Target, translin from Candidatus Woesearchaeota (possibly a single domain of the protein): MIDIKDFAEMKKKLEEFDEQRESLVSEVRNIVRLSKRIIYSVHRNDEKSSDESVAEIRKIVKATMQKVRKEPALLHSGLLKSAIQEYVEAVCFYEIIRNKRIPTHKELDVQPEHYLLGICDLTGELSRRSVNAAAGADYKTALEMKGIVSEIYDEMMQFDFANGELRKKFDSIKYEVKRLEEMALTISLDAGKLGFDGVSHGKGN

Starting binder, a 113-residue nanobody: QVQLQESGGGLVQAGGSLRLSCAASGNVLPIDVMGWYRQAPGKEREFVAAITDRGYTRYADSVKGRFTISRDNAKNTVYLQMNSLKPEDTAVYYCASIADPYWGQGTQVTVSS

Residues are numbered sequentially along each chain, not by an antibody scheme. All structures and outcomes are computed, with effects on binding judged from predicted complexes rather than measured.

The site is largely helical. One stretch of the target presents Lys140, Leu143, Lys146 and Asp154, and another presents Glu181, Glu182, Ala184, Leu185 and Leu189, followed by a loop carrying Phe196. The starting nanobody meets this mixed charged and nonpolar surface with all three CDR loops and part of its framework.

## Step 1: Asp32Asn

Against the target, the Asp32Asn form is predicted to perform better than the starting design. In CDR1, Asp32 forms a salt bridge with target Lys146 but also lies near the like-charged Glu181. Asn32 hydrogen-bonds to Lys146 and to the backbone of Leu143, and rests against Leu143. The neutral amide probably keeps a polar link while relieving repulsion. Binder Arg58, Tyr94 and Ile98 also gain packing, and the mutation is carried forward.

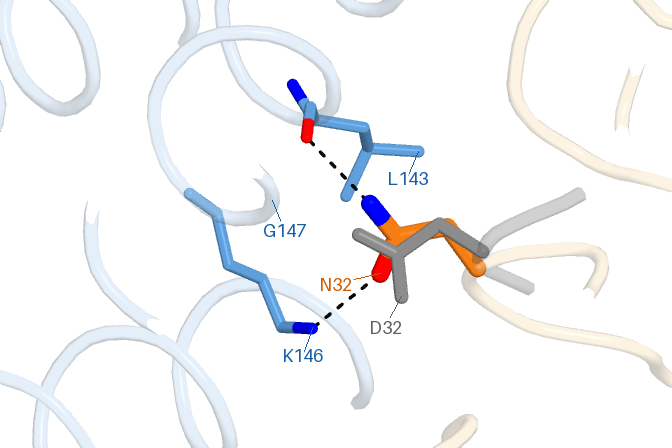
Asp32Asn beside target Leu143, Lys146 and Gly147, with the old side chain gray, the new one orange and target residues blue. Only one of the repeated predictions is pictured each time, with dashes for its possible hydrogen bonds; the description keeps to bonds found in a majority of the models.

## Step 2: Val33Met

Val33Met is a large predicted loss for binding. Val33, in CDR1, sits against target Leu143, whereas the methionine variant cannot be placed on the target with confidence. The longer side chain may fit poorly, but there are no reliable contacts to show this.

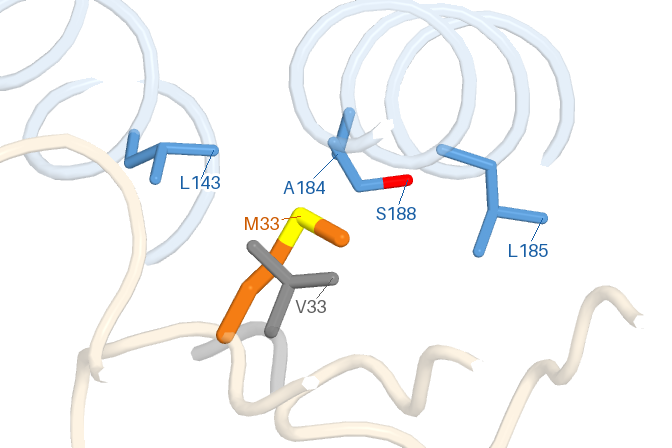
Val33Met with target Leu143, Ala184, Leu185 and Ser188.

## Step 3: Ile31Tyr

The model indicates that Ile31Tyr strengthens the interface. Ile31 in CDR1 has no consistent partner, while Tyr31 lies against target Leu143, Glu144 and Gly147. Glycine leaves an open patch on a helix, which a flat ring is well suited to cover. Binder Arg54 gains packing with target Ser150, although Asn32 gives up its hydrogen bonds and its Leu143 contact. The running best now carries Asp32Asn+Ile31Tyr.

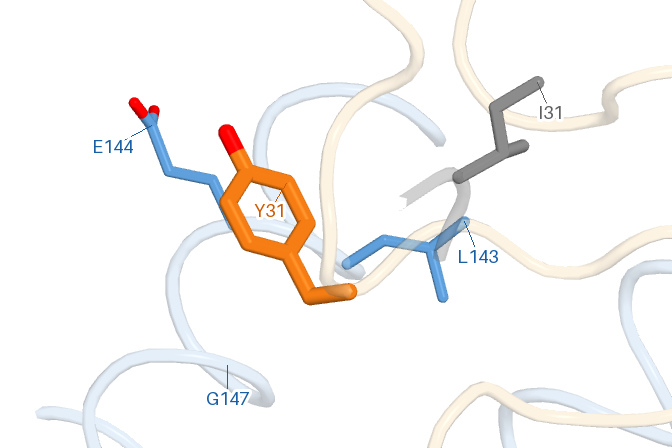
Ile31Tyr with target Leu143, Glu144 and Gly147, the old binder superimposed on the new pose.

## Step 4: Tyr31Arg+Arg58Tyr

The predicted effect of Tyr31Arg+Arg58Tyr is much weaker binding. The pair replaces the ring over target Gly147 and the CDR2 arginine that lies along target Leu185 and Leu189 and hydrogen-bonds to Thr186. No dependable pose emerges, and the loss cannot be assigned to either mutation alone.

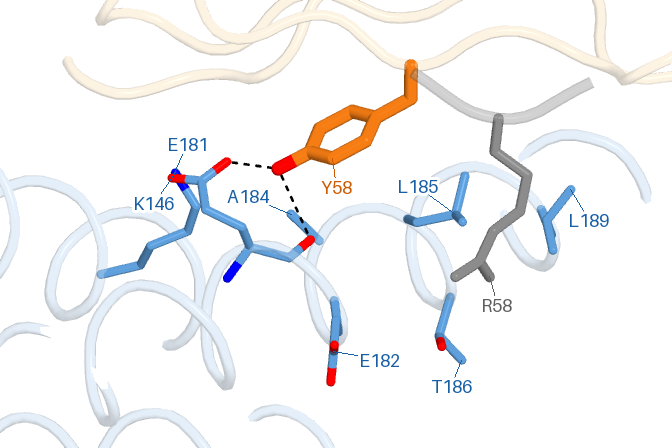
Arg58Tyr with nearby target residues, including Glu182, Leu185, Thr186 and Leu189.

## Step 5: Arg54Tyr

With Arg54Tyr, binding drops sharply in the model. Arg54, in CDR2, lies against target Ser150, Val177 and Glu181 and forms a salt bridge with Asp154. Tyr54 keeps that packing, extends it to Tyr153 and Asp154, and hydrogen-bonds to Ser150, Asp154 and Glu181. Elsewhere, binder Tyr31 and Ala99 gain contacts while Val33 loses target Leu143.

The added contacts evidently do not compensate. Losing a positive charge between acidic residues is a plausible cause, though the contacts do not explain the size of the drop.

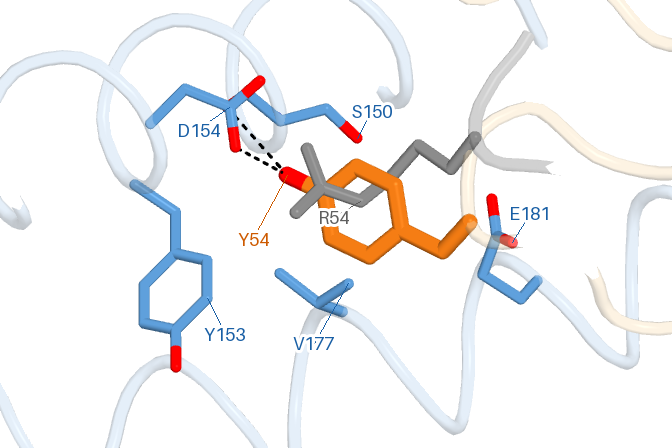
Arg54Tyr with target Ser150, Tyr153, Asp154, Val177 and Glu181.

## Step 6: Arg54Asn

Against the target, the Arg54Asn form is expected to perform worse than the running best. Asn54 hydrogen-bonds to target Ser150 and Glu181, but reaches neither Val177 nor Asp154. As with tyrosine, neutral hydrogen bonds seem a poor substitute for the salt bridge.

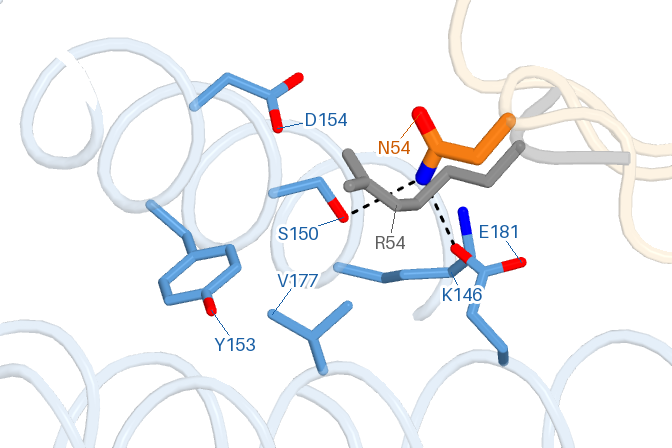
Arg54Asn with target residues including Ser150, Asp154, Val177 and Glu181.

## Step 7: Tyr31His

Tyr31His is predicted to be roughly binding-neutral. His31 still covers target Gly147, and trades the tyrosine's contacts with Leu143 and Glu144 for packing and a hydrogen bond with Glu151. A smaller polar ring apparently serves about as well. The running best keeps Tyr31.

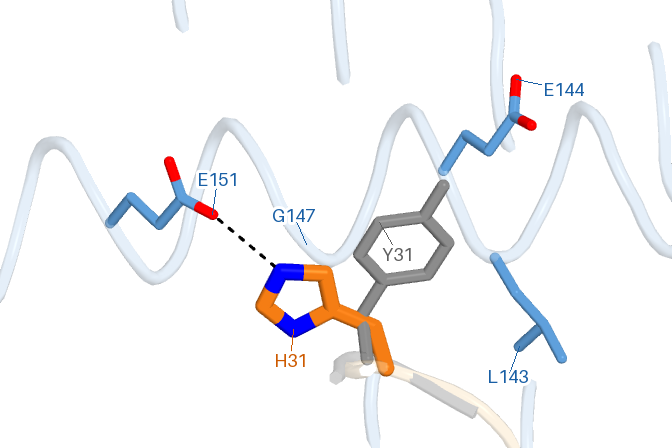
Tyr31His with target Leu143, Glu144, Gly147 and Glu151.

## Step 8: Thr52Asn

According to the model, Thr52Asn greatly weakens the interface. Thr52, in CDR2, hydrogen-bonds to target Glu181 and nestles against Glu181 and Leu185. The asparagine variant finds no convincing placement. An amide can also donate hydrogen bonds, so polarity alone seems insufficient here, and threonine's compact shape may matter.

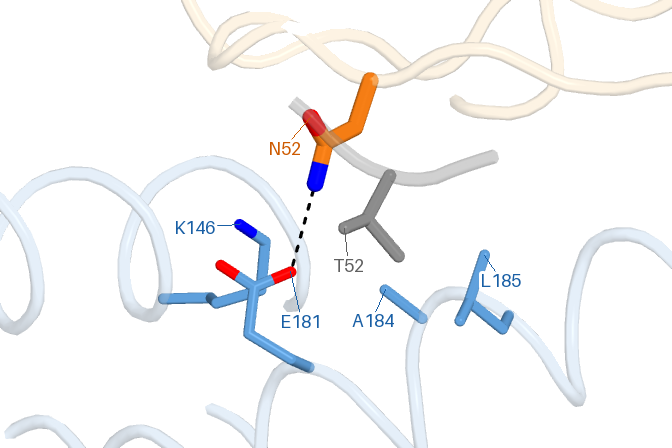
Thr52Asn with target Lys146, Glu181, Ala184 and Leu185.

## Step 9: Arg58Asn

Arg58Asn is expected to make binding weaker. Asn58 retains contact with target Leu185 but loses Leu189 and the hydrogen bond to Thr186, probably because it is too short to span them. New packing of binder Leu29 on target Lys140, and of binder Ile98 on target Ile187, does not make up the difference.

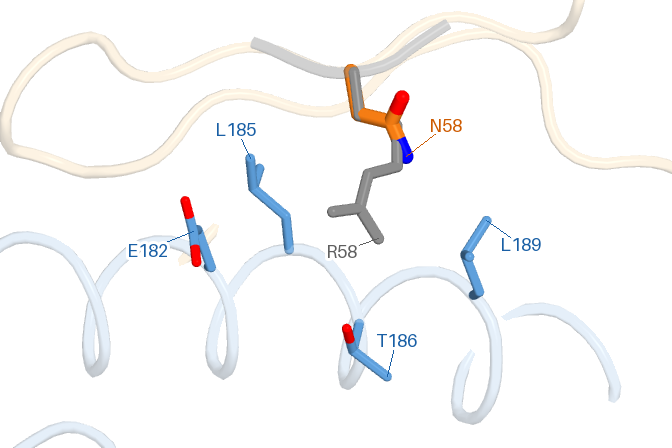
Arg58Asn with target Glu182, Leu185, Thr186 and Leu189.

## Step 10: Val33Ala+Asp100Ser

With Val33Ala+Asp100Ser, modelled binding falls steeply. In the running best, Val33 touches target Leu143 and Ala184, and Asp100 in CDR3 forms a salt bridge with target Lys140. Neither smaller replacement holds a steady contact, although binder Ile98, Ala99 and Pro101 gain some packing. A nonpolar contact and a charge pair disappear together, so their separate costs are unknown.

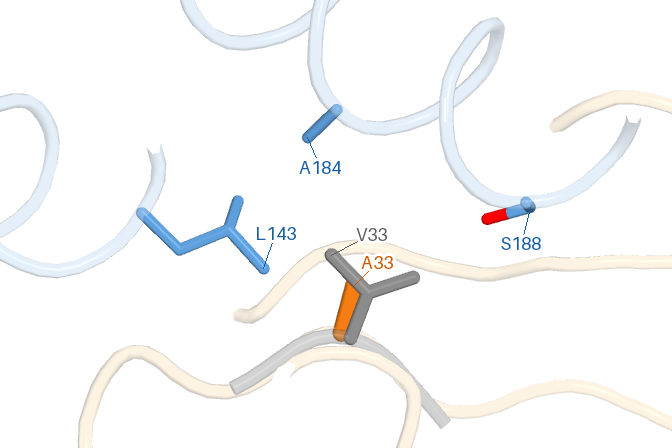
Val33Ala with target Leu143, Ala184 and Ser188.

## Step 11: Tyr31Val

The Tyr31Val form is predicted to perform worse against the target than the running best. Val31 makes none of the ring's contacts with target Leu143, Glu144 and Gly147, and binder Arg54 loses target Ser150. Valine thus resembles the original isoleucine, suggesting that branched aliphatic side chains miss a surface that tyrosine and histidine can reach.

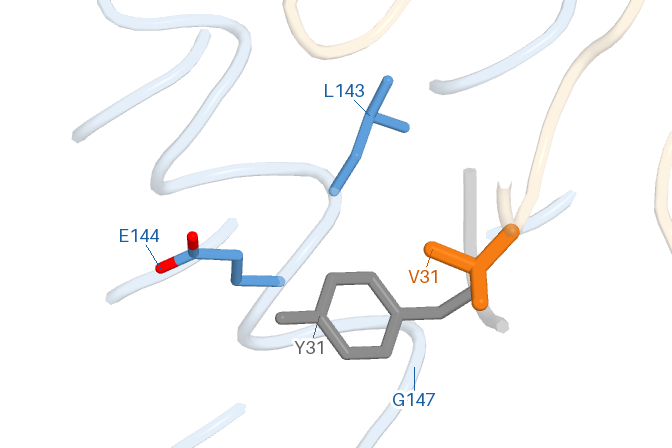
Tyr31Val with target Leu143, Glu144 and Gly147.

## Step 12: Arg58Gln

Arg58Gln is a computed loss for binding. Although longer than asparagine, glutamine likewise touches only target Leu185, giving up Leu189 and Thr186. The position appears to need arginine's reach, and perhaps its charge, since target Glu182 is nearby.

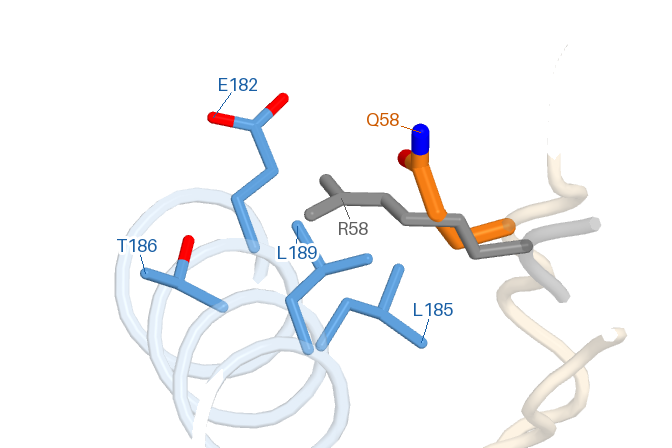
Arg58Gln with target Glu182, Leu185, Thr186 and Leu189.

## Step 13: Thr52Val

The model indicates that Thr52Val severely weakens the interface. Valine has nearly the shape of threonine, with a methyl in place of the hydroxyl, yet the predicted complex becomes unreliable. This points to the hydrogen bond with target Glu181 as an important part of what Thr52 supplies.

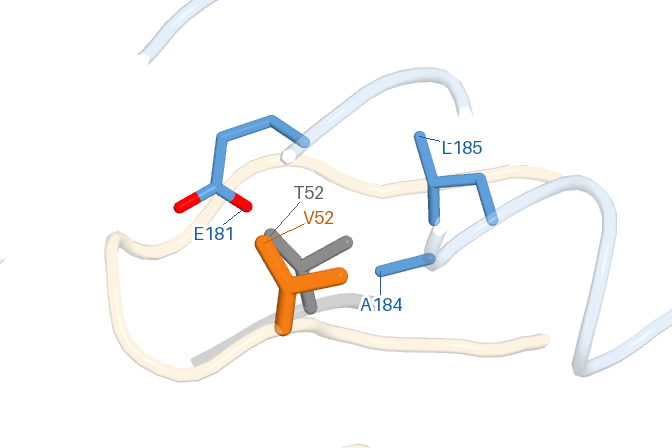
Thr52Val with target Glu181, Ala184 and Leu185.

## Step 14: Val33Met

With Tyr31 now present, the expected effect of Val33Met is weaker binding. This time the binder takes up a pose, in which Met33 keeps target Ala184 and gains Leu185 but loses Leu143. Binder Leu29 picks up target Lys140. Methionine is disfavored in both backgrounds, suggesting that compact valine better fits between Leu143 and Ala184.

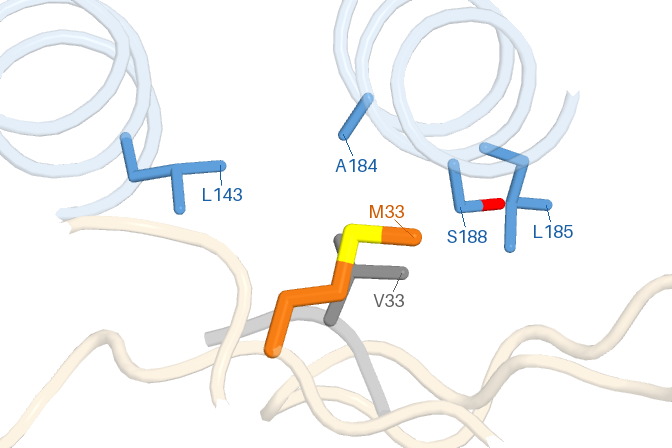
Val33Met in the Tyr31 background, with target Leu143, Ala184, Leu185 and Ser188.

## Step 15: Arg54Ser+Ile98Leu

With Arg54Ser+Ile98Leu, binding drops in the model. Ser54 offers only a hydrogen bond to target Glu181, without the Asp154 salt bridge or arginine's packing. In CDR3, Leu98 keeps isoleucine's contact with target Ser188 but not with Ala191. The pose shifts, and binder Leu29 meets target Lys140. The result agrees with the other replacements of Arg54, but does not isolate either mutation.

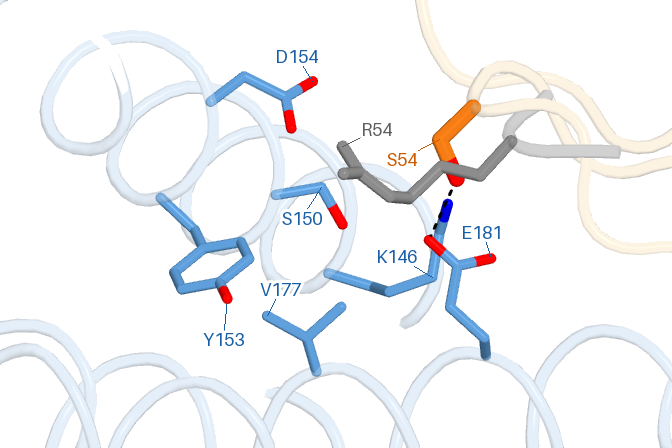
Arg54Ser with target residues including Ser150, Asp154, Val177 and Glu181.

## Step 16: Thr52Leu

Against the target, the Thr52Leu form is expected to perform far worse than the running best. Leu52 touches target Glu181, Ala184 and Leu185 but cannot make the side-chain hydrogen bond. Nearby, binder Asp53 moves clear of the like-charged target Glu181, but Arg54 loses its packing with Val177 and Glu181. Binder Leu29 and Trp103 gain contacts elsewhere. The extra bulk may displace CDR2, and all the replacements at 52 are consistent with a need for a small side chain bearing a hydroxyl.

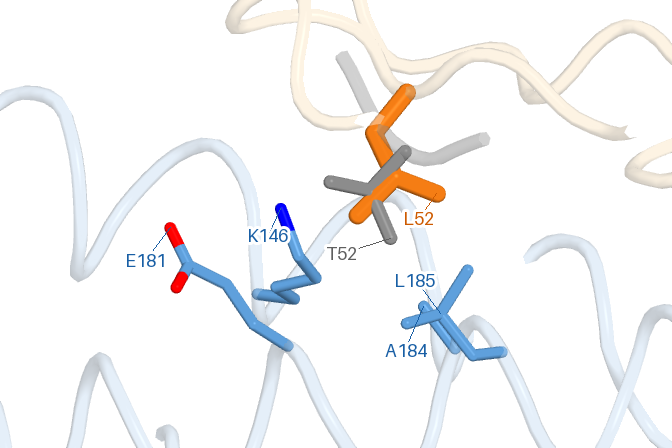
Thr52Leu with target Lys146, Glu181, Ala184 and Leu185.

## Step 17: Arg54Gly

Arg54Gly is a predicted loss for binding. Glycine only grazes target Glu181, leaving Ser150, Asp154 and Val177 without this partner. The penalty is nevertheless smaller than with tyrosine, so the missing charge is unlikely to be the whole explanation for that earlier result.

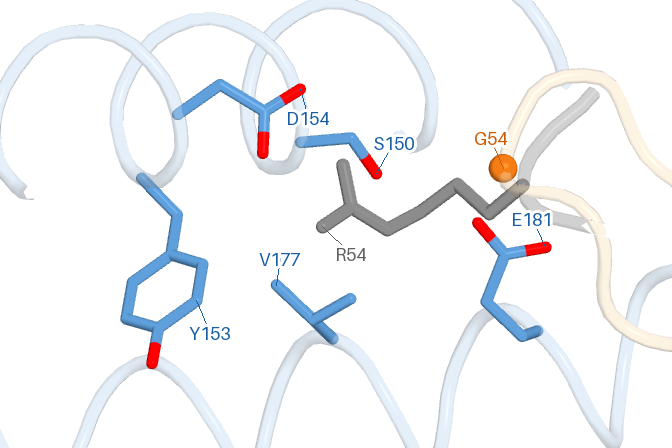
Arg54Gly with target Ser150, Tyr153, Asp154, Val177 and Glu181.

## Step 18: Leu29Phe+Pro101Arg

According to the model, Leu29Phe+Pro101Arg strengthens the interface. In CDR1, Leu29 only brushes target Lys140, whereas Phe29 lies across Lys140, Leu143 and Glu144. In CDR3, Pro101 has no consistent partner. Arg101 rests against target Ala137, Tyr139 and Phe196, hydrogen-bonds to the Ala137 backbone, and pairs its own backbone with that of Asp197.

The pose shifts, bringing binder Tyr31 against target Glu151 and binder Ile98 against target Phe196. Both larger side chains plausibly cover underused surface, and replacing proline also provides a backbone NH. Neither mutation is tested alone, and both are carried forward.

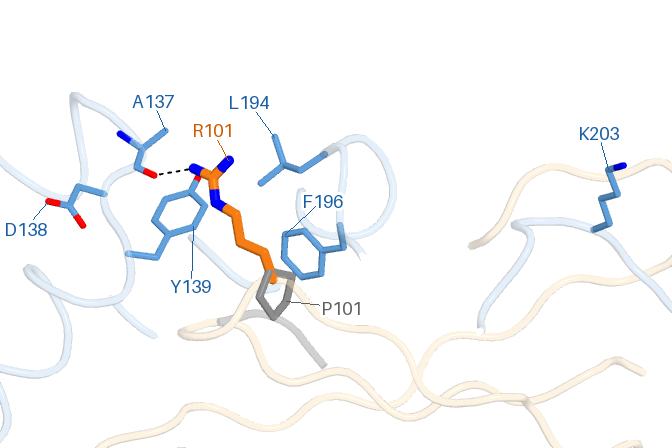
Pro101Arg with target residues including Ala137, Asp138, Tyr139 and Phe196.

The best design overall is Leu29Phe+Ile31Tyr+Asp32Asn+Pro101Arg. It is predicted to bind far better than the starting nanobody, with moderate confidence in the modelled interface.

Final sequence: QVQLQESGGGLVQAGGSLRLSCAASGNVFPYNVMGWYRQAPGKEREFVAAITDRGYTRYADSVKGRFTISRDNAKNTVYLQMNSLKPEDTAVYYCASIADRYWGQGTQVTVSS

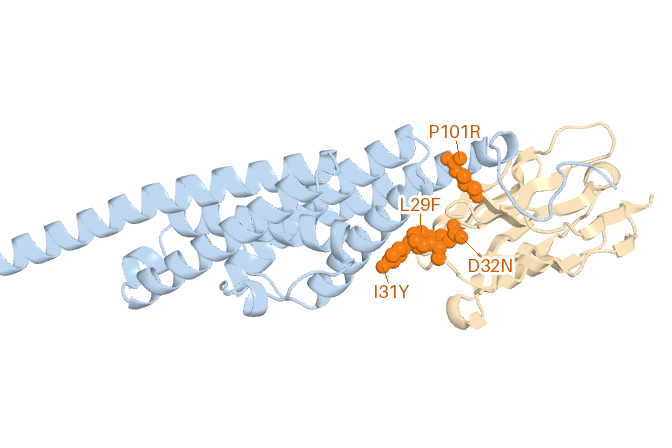
The final complex, with the target pale blue, the binder pale orange and side chains that differ from the start shown as orange spheres.

The predictions favor a binder that keeps its CDR2 chemistry. Position 52 needs threonine's small size and hydroxyl beside target Glu181. Arginine is preferred at 54, where it pairs with target Asp154, and at 58, where it spans target Leu185, Thr186 and Leu189 and, in the final design, pairs with Glu182.

In CDR1, they favor an aromatic ring at 31 over target Gly147 and a compact valine at 33 between target Leu143 and Ala184. Neutral asparagine is preferred to aspartate at 32, although its direct contacts do not persist. Phe29 and Arg101 are favored as a pair, extending coverage over target Lys140 and toward Tyr139 and Phe196. Binder Ile98 and the salt bridge from Asp100 to target Lys140 are reasonable to keep, though each is changed only alongside another mutation.

The changes to avoid, by these predictions, are nonpolar or amide side chains at 52, neutral replacements for either CDR2 arginine, branched aliphatic residues at 31 and methionine at 33. Extra contacts alone are a poor guide when they come at the cost of a well-placed charge or hydrogen bond.